Substitutions in a nanobody against a SinR family protein

The target was a bacterial SinR family protein, or possibly one domain of it: MILLISYDLLGHERPSAYEAVKEVIEGSANSWKKPLYSQWFVETTDTVETWSERLKEVMDKGDKLLVIKVQAPYQGWLPKEIWPWLKERV

The starting nanobody, numbered sequentially along its chain, was: EVQLVESGGGLVQPGGSLTLSCAASGFTGSIRIMAWYRQAPGKKRELVAGVLRTGYAFYMDSVKGRFTISRDNAKNSVYLQMNSLRAEDTAVYYCAAYERGRDHGHRYYWGQGTLVTVSS

Co-folded model of the target and the binder:
């Protein structure tokens, strides 16, 4: 299945926090695409709850996290290569 | 001062095994990820495996099923058991730690590296 992971990491001097989120996602997902700066599509067999708890380990108070399952219909204005990747996996 | 000290590298035959160890000291915050990276000559440094404070481990695809990462939170240590080694696993292996500091001071720290050579 495909999950959308979206987050807002508060704090002006936290580039390491963005790196930590990136490494957890890239190391844990079967495959992934980044549609937007603070968003990921991940292909995974793990649940929404498992992903949210996993990511919370590298987040802080005041950070915001959303994890939702992607289902059709969906639409947007994104790099062209993302759409076939989603279509094959959603 | 924060220090990461790797050990366990060496020369091994293809199909052999090695265990890498890394001890972390001097941290004032919580270490949320401990990880191993590697860099082969002329290549980019890449994540090999990481483990969260909770024990959840994650791996790059090419090492899944061959490598096992683990950590001892009481000792702030991380271990990488490497089995079924291949020539393409030859690299300098770096220990890394992601610290969640007080007052939102989040940092990655790096060790100096330990060489693993897989050769006949």
């Amino acid at each position: 299945m495909i999950l959308l992971i979206s987050y807002d990491l508060l704090g002006h001097e936290r580039p390491s926090a963005y790196e930590a989120v990136k490494e957890v996602i890239e190391g844990s997902a079967n495959s992934w695409k980044k549609p937007l700066y603070s968003q990921w599509f991940v292909e995974t067999t793990d649940t929404v709850e498992t992903w949210s708890e996993r990511l919370k380990e590298v987040m802080d108070k005041g950070d915001k996290l959303l994890v939702i399952k992607v289902q059709a219909p969906y639409q947007g204005w994104l790099p062209k290569e993302i759409w076939p990747w989603l279509k094959e996996r959603v | 001062e924060v220090q990461l000290v790797e050990s366990g590298g060496g020369l091994v035959q293809p199909g052999g095994s090695l265990t890498l160890s890394c001890a972390a000291s001097g941290f004032t915050g919580s270490i949320r990820i401990m990880a191993w990276y590697r860099q082969a000559p002329g290549k980019k440094r890449e994540l090999v495996a990481g483990v969260l404070r909770t024990g959840y481990a994650f791996y790059m695809d090419s090492v899944k099923g061959r490598f096992t990462i683990s950590r001892d939170n009481a000792k702030n240590s991380v271990y990488l058991q490497m089995n079924s080694l291949r020539a393409e696993d030859t690299a300098v292996y770096y220990c890394a730690a992601y610290e969640r500091g007080r007052d939102h001071g989040h940092r990655y720290y790096w060790g100096q590296g330990t060489l693993v050579t897989v050769s006949s």

All structures and outcomes here were computed, and none was confirmed by experiment.

When Y98R was introduced into the nanobody, the predicted verdict for binding was impairment. In the parent sequence, the best design so far, this CDR3 tyrosine lay against target S16, A17, A20 and V58. The variant could not be placed reliably, but a charged, flexible arginine was probably a poor replacement for a ring on that largely nonpolar patch.

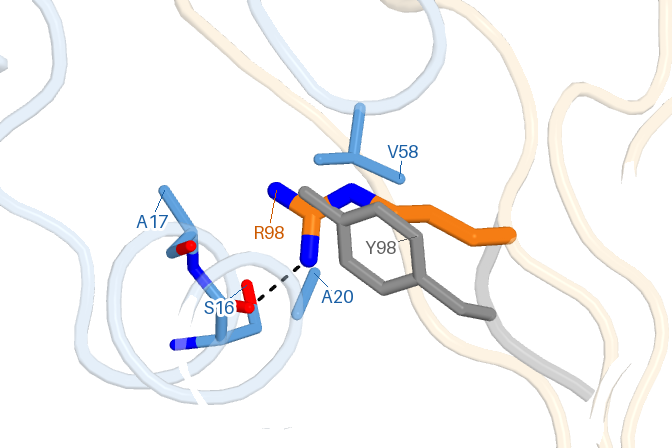
Y98R beside target S16, A17, A20 and V58, with the old side chain gray, the new one orange and target residues blue. Here and below, any dashes link polar atoms that lie close in one sampled model; the text follows the consensus of the predictions, so the two can differ.

What L52W, Y56S, Y98Q and R107W produced together was weaker predicted binding. In CDR2, L52 had rested on target R54 and E57, while Y56 had contacted target S28 and hydrogen-bonded to target R54. Binder R107 had only grazed target S16. The new arrangement was uncertain; losing both tyrosine rings was a plausible cost, though no single substitution could be blamed.

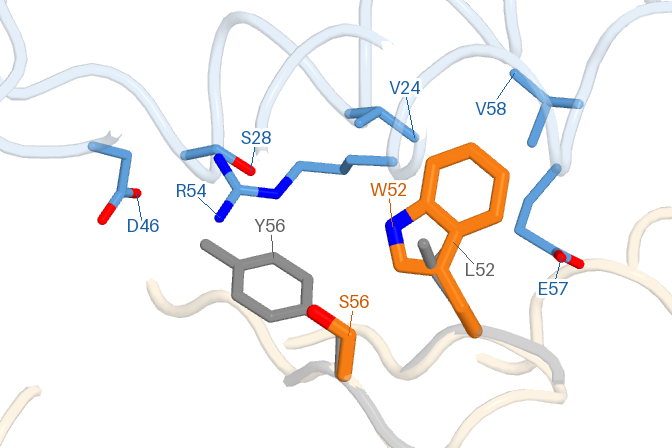
L52W and Y56S overlaid on the parent pose, near target S28, R54 and E57.

As for T54H with R100Y, this design was predicted to bind more loosely. Binder T54 had sat against target E57, and R100 in CDR3 had formed a salt bridge with target D60. No dependable pose emerged, but a neutral tyrosine could not have preserved that charge pair.

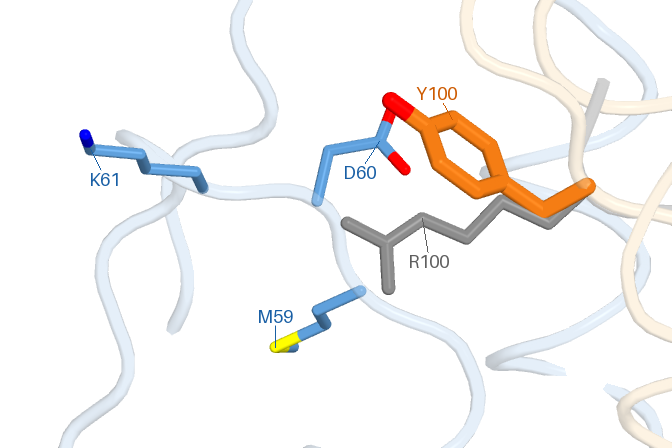
R100Y beside target M59, D60 and K61.

With L52W and Y98D, the modelled complex seemed more loosely bound, and its geometry was unsettled. Aspartate may have been costly to bury where the binder's tyrosine had covered target A20 and V58, and tryptophan may have crowded the leucine's site beside target R54 and E57.

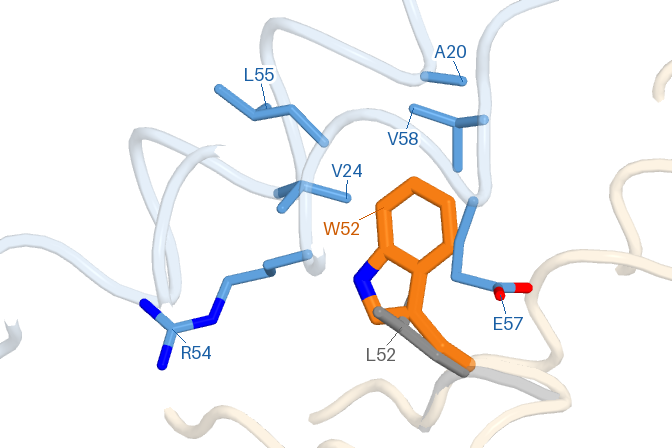
L52W overlaid on the parent pose, near target R54, E57 and V58.

Following R100Y alone, the complex was predicted to be less stable. Although the tyrosine's contacts could not be assigned, this showed that the substitution was unfavorable even without T54H. Loss of the salt bridge to target D60 was the simplest inference.

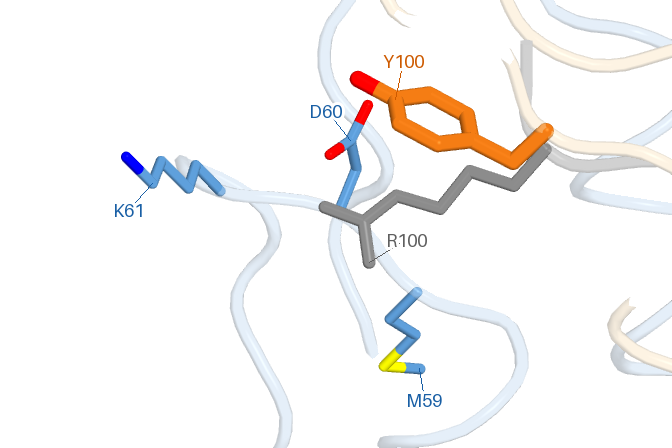
R100Y overlaid on the parent pose, near target M59, D60 and K61.

When R53H, T54L, Y56L and R107H were introduced, predicted binding suffered. Binder R53 had paired with the charge of target E57, and binder Y56 had hydrogen-bonded to target R54. A mostly neutral histidine and a nonpolar leucine were unlikely to maintain those interactions, but there was no trustworthy pose in which to check.

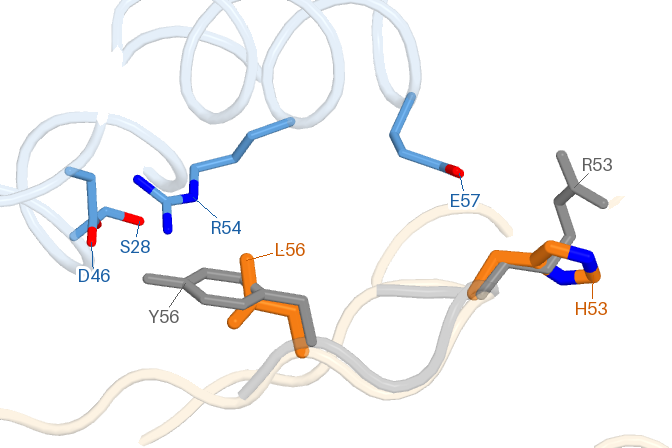
Y56L and R53H beside target S28, R54 and E57.

What R32N and T54Y yielded was weaker computed binding. R32 in CDR1 had held target E57 by both its backbone and its carboxylate, with binder T54 against the same glutamate. Asparagine may have been too short and tyrosine too bulky, although the variant's placement remained doubtful.

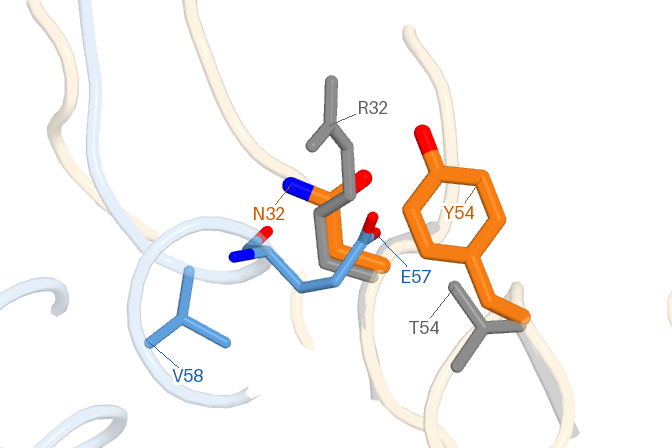
R32N and T54Y overlaid on the parent pose, near target E57 and V58.

As for Y98E with Y108V, the nanobody was expected to hold the target more loosely. Binder Y108 had lain along target E19, A20 and E23, hydrogen-bonding to E23. The new contacts were unresolved, but both rings over target A20 were gone, and the added glutamate may have been repelled by that helix's acidic residues.

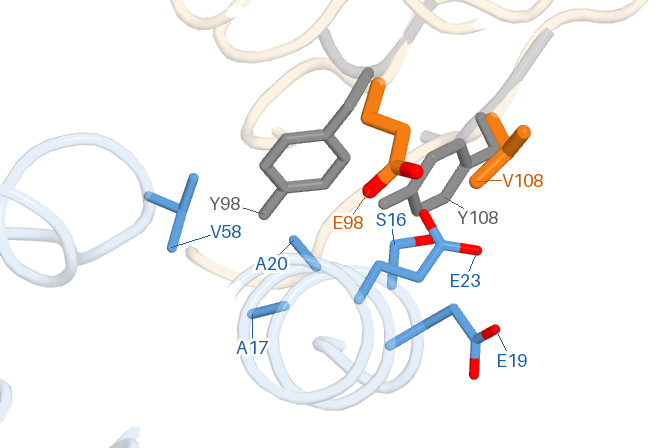
Y98E and Y108V overlaid on the parent pose, near target S16, E19, A20 and E23.

With T54S, the modelled complex seemed more tightly bound. Threonine had simply leaned on target E57, whereas serine made both backbone and side-chain hydrogen bonds with it. Binder R32 and R53 lost their salt bridges to that glutamate, and R32 gained a hydrogen bond to the target M59 backbone and a salt bridge with target D60. Removing a methyl group apparently let this polar network rearrange. This design became the parent sequence.

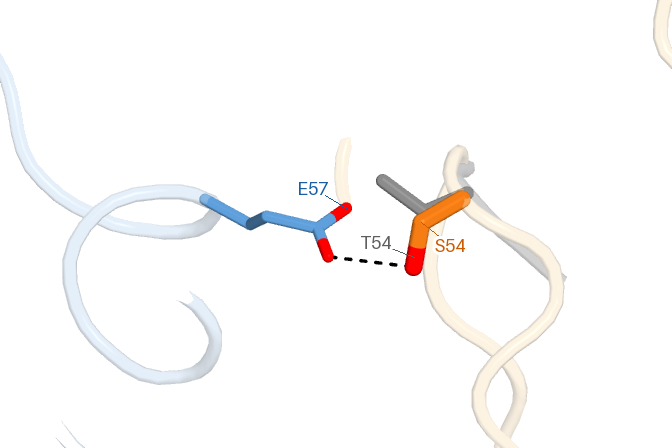
T54S beside target E57.

Following R53K and Y56N, the complex was predicted to be less stable. Binder R53 now only brushed target E57, while binder Y56 lay against target S28 and R54 and hydrogen-bonded to S28. Losing the ring therefore looked the likelier cause, but the substitutions were not separated and the new pose was unreliable.

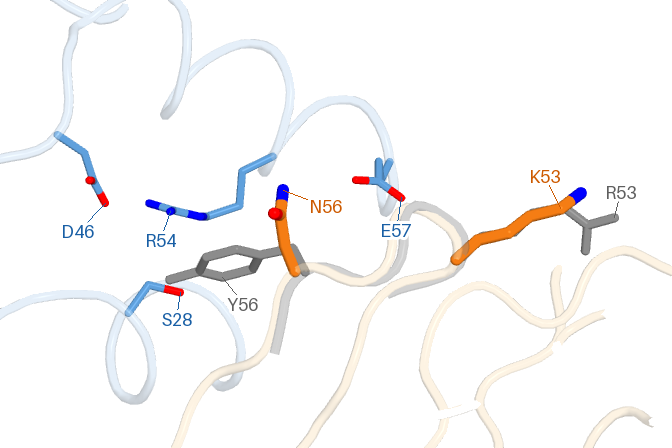
Y56N and R53K beside target S28, R54 and E57.

When I33Y, L52R, Y56N and F58N were introduced, the predicted verdict was severe impairment. Binder I33 had nestled against target A20 and V58, and binder F58 had covered target E23, V24 and G27. No convincing pose remained. Enlarging position 33 while putting strongly polar side chains in place of the CDR2 leucine and rings probably disrupted much of the nonpolar contact.

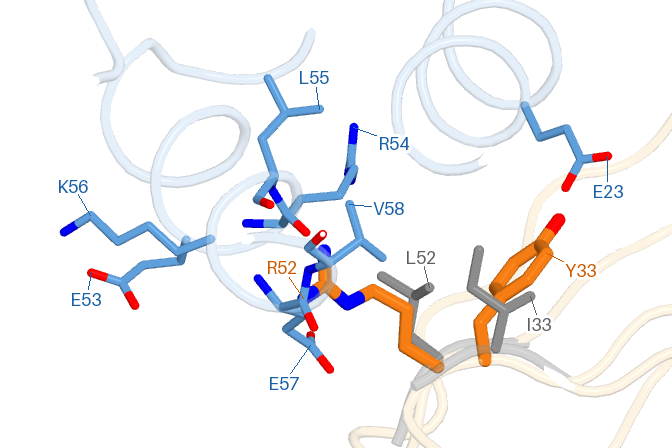
L52R and I33Y overlaid on the parent pose, near target R54, E57 and V58.

What R32L and H104G produced was tighter predicted binding. Leucine kept the contact with target V58 but gave up arginine's bonds to target E57, M59 and D60. Binder H104 had lacked a steady partner, and glycine only skimmed target D60. Elsewhere, binder Y37 settled against target E23, binder R100 hydrogen-bonded to the target M59 backbone, and binder H106 gained packing against target D60. Glycine may have let CDR3 settle better, though the local contacts did not explain the gain. Both substitutions were carried forward.

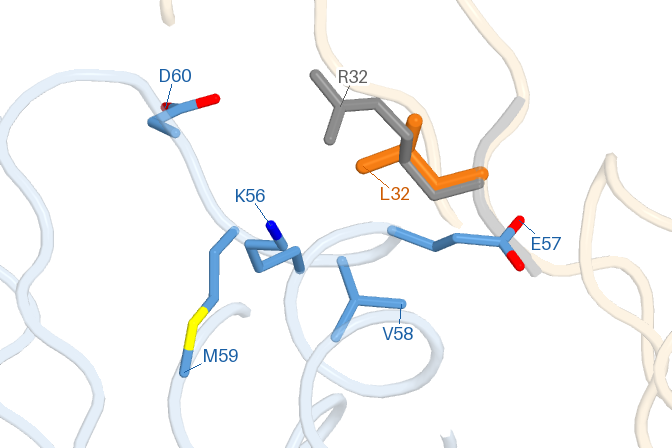
R32L beside target E57, V58, M59 and D60.

As for L32F, F58Y, Y98W and R100L, this design was predicted to bind far more loosely. Leucine could not reproduce the bonds from binder R100 to target M59 and D60. The other substitutions all added bulk at existing contacts, including position 98, where tyrosine had been hydrogen-bonding to the target A17 backbone. Without a credible pose, crowding remained a conjecture.

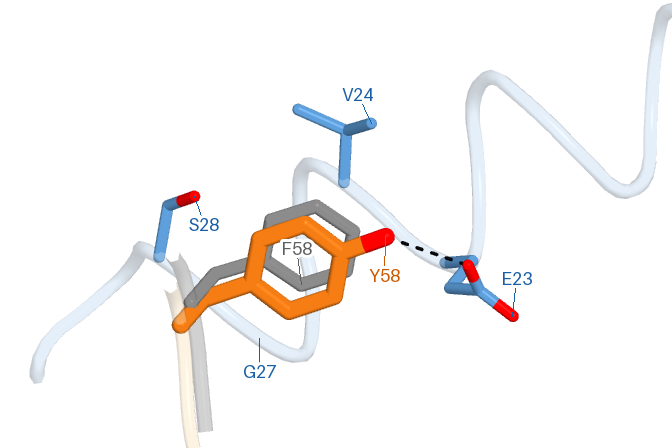
F58Y beside target E23, V24, G27 and S28.

With L32R, G105R, H106G and Y108W, the modelled complex seemed more tightly bound. The restored R32 again hydrogen-bonded to the backbone of target E57 and M59. Binder R105 reached target E13, where glycine had made no lasting contact, while G106 surrendered histidine's hold on target D60. Binder W108 still covered target S16, E19 and A20, exchanging tyrosine's hydrogen bond to target E23 for one to the S16 backbone. Binder R53 also gained a backbone hydrogen bond with target E57. The credit could not be divided, and the whole set entered the parent sequence.

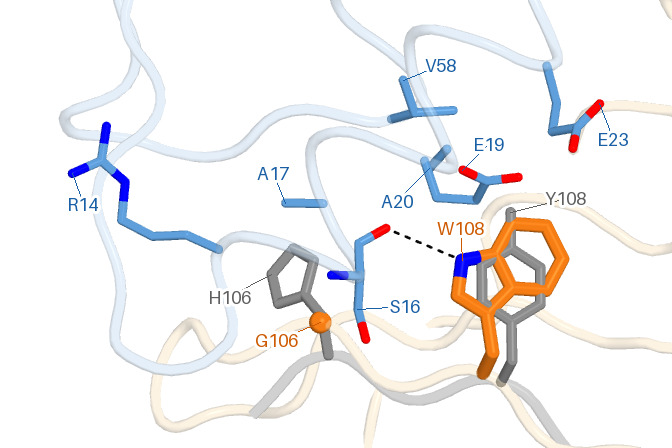
Y108W and H106G beside target S16, E19, A20 and E23.

Following R32L, R53K, Y56W and W108F, the complex was predicted to be far less stable. Each position lost hydrogen bonding: 32 to target E57 and M59, 53 to target E57, 56 to target S28 and R54, and 108 to target S16. Much of the packing survived, although binder Y98 left target A17, and binder R105 came close to the like charge of target R14. Packing alone apparently could not make up for the polar losses.

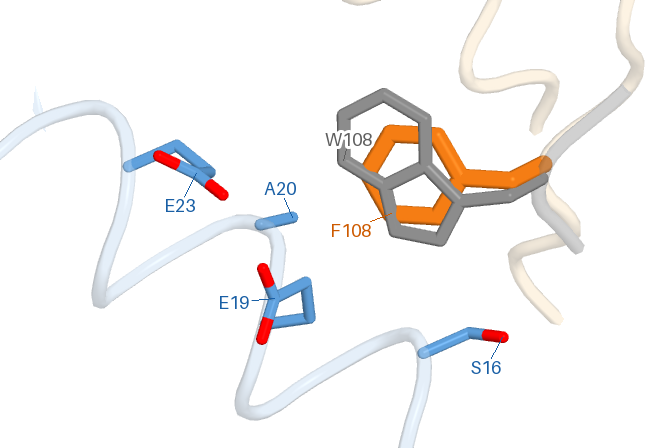
W108F beside target S16, E19, A20 and E23.

When G104K was introduced, predicted binding was essentially unchanged. Lysine rested against target D60, which glycine had scarcely reached, and binder W108 gained contact with target E23. No salt bridge appeared, perhaps explaining why the extra charge brought no clear benefit. The parent sequence kept its glycine.

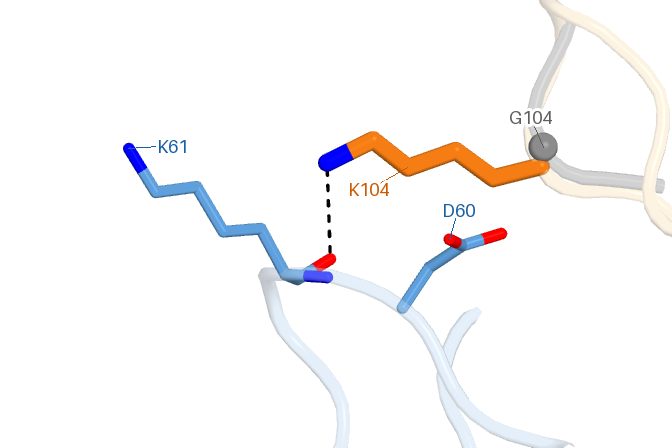
G104K beside target D60 and K61.

What L52Y and W108N produced was far weaker predicted binding, with no well-defined pose. Asparagine was presumably too small to cover target S16, E19 and A20 as tryptophan had, and tyrosine may have fitted poorly where leucine had met target E57.

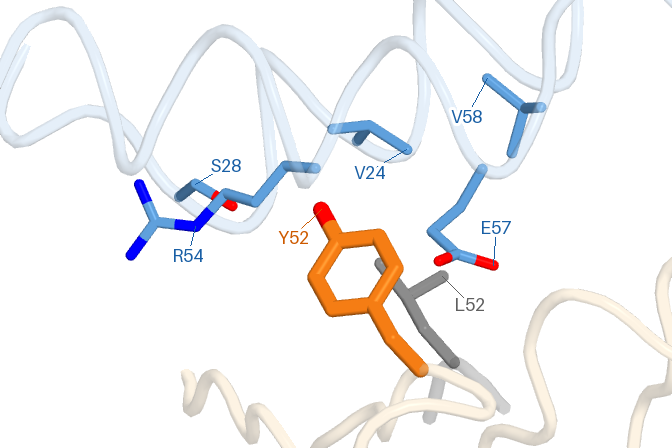
L52Y beside target V24, R54, E57 and V58.

The best design overall carried T54S, H104G, G105R, H106G and Y108W, with position 32 back at its original arginine. It had a confidently modelled interface and was predicted to bind far better than the starting nanobody.

Its sequence was: EVQLVESGGGLVQPGGSLTLSCAASGFTGSIRIMAWYRQAPGKKRELVAGVLRSGYAFYMDSVKGRFTISRDNAKNSVYLQMNSLRAEDTAVYYCAAYERGRDGRGRWYWGQGTLVTVSS

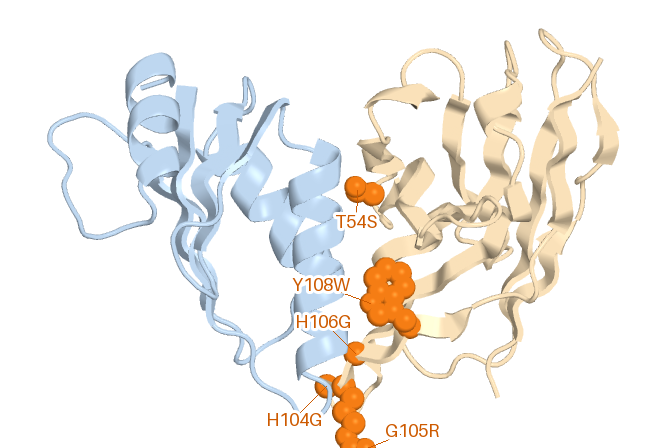
The whole final complex, with the target pale blue, the binder pale orange and side chains that differ from the start as orange spheres.

The predictions favored a binder that covered the target's helices with nonpolar and aromatic side chains: I33 on target A20 and V58, F58 around target V24 and G27, and Y98 and W108 along target S16 to A20. Rings that also hydrogen-bonded suited this surface, as with binder Y37 at target E23, binder Y56 at target S28 and R54, and binder W108 at the target S16 backbone. Along the acidic stretch from target E57 to D63, the preference was for hydrogen-bond donors and positive charge: a small serine at binder position 54, arginine at 100 to pair with target D60 and D63, and arginine at 32 to reach the target backbone, although leucine there also appeared in one improved design.

The predictions argued directly against arginine at binder position 98 and tyrosine at 100, and lysine at 104 added nothing clear. On the weaker evidence of combined substitutions, they also disfavored larger residues at 33 or 52, replacing the tyrosines at 56 or 98, and small side chains at 108.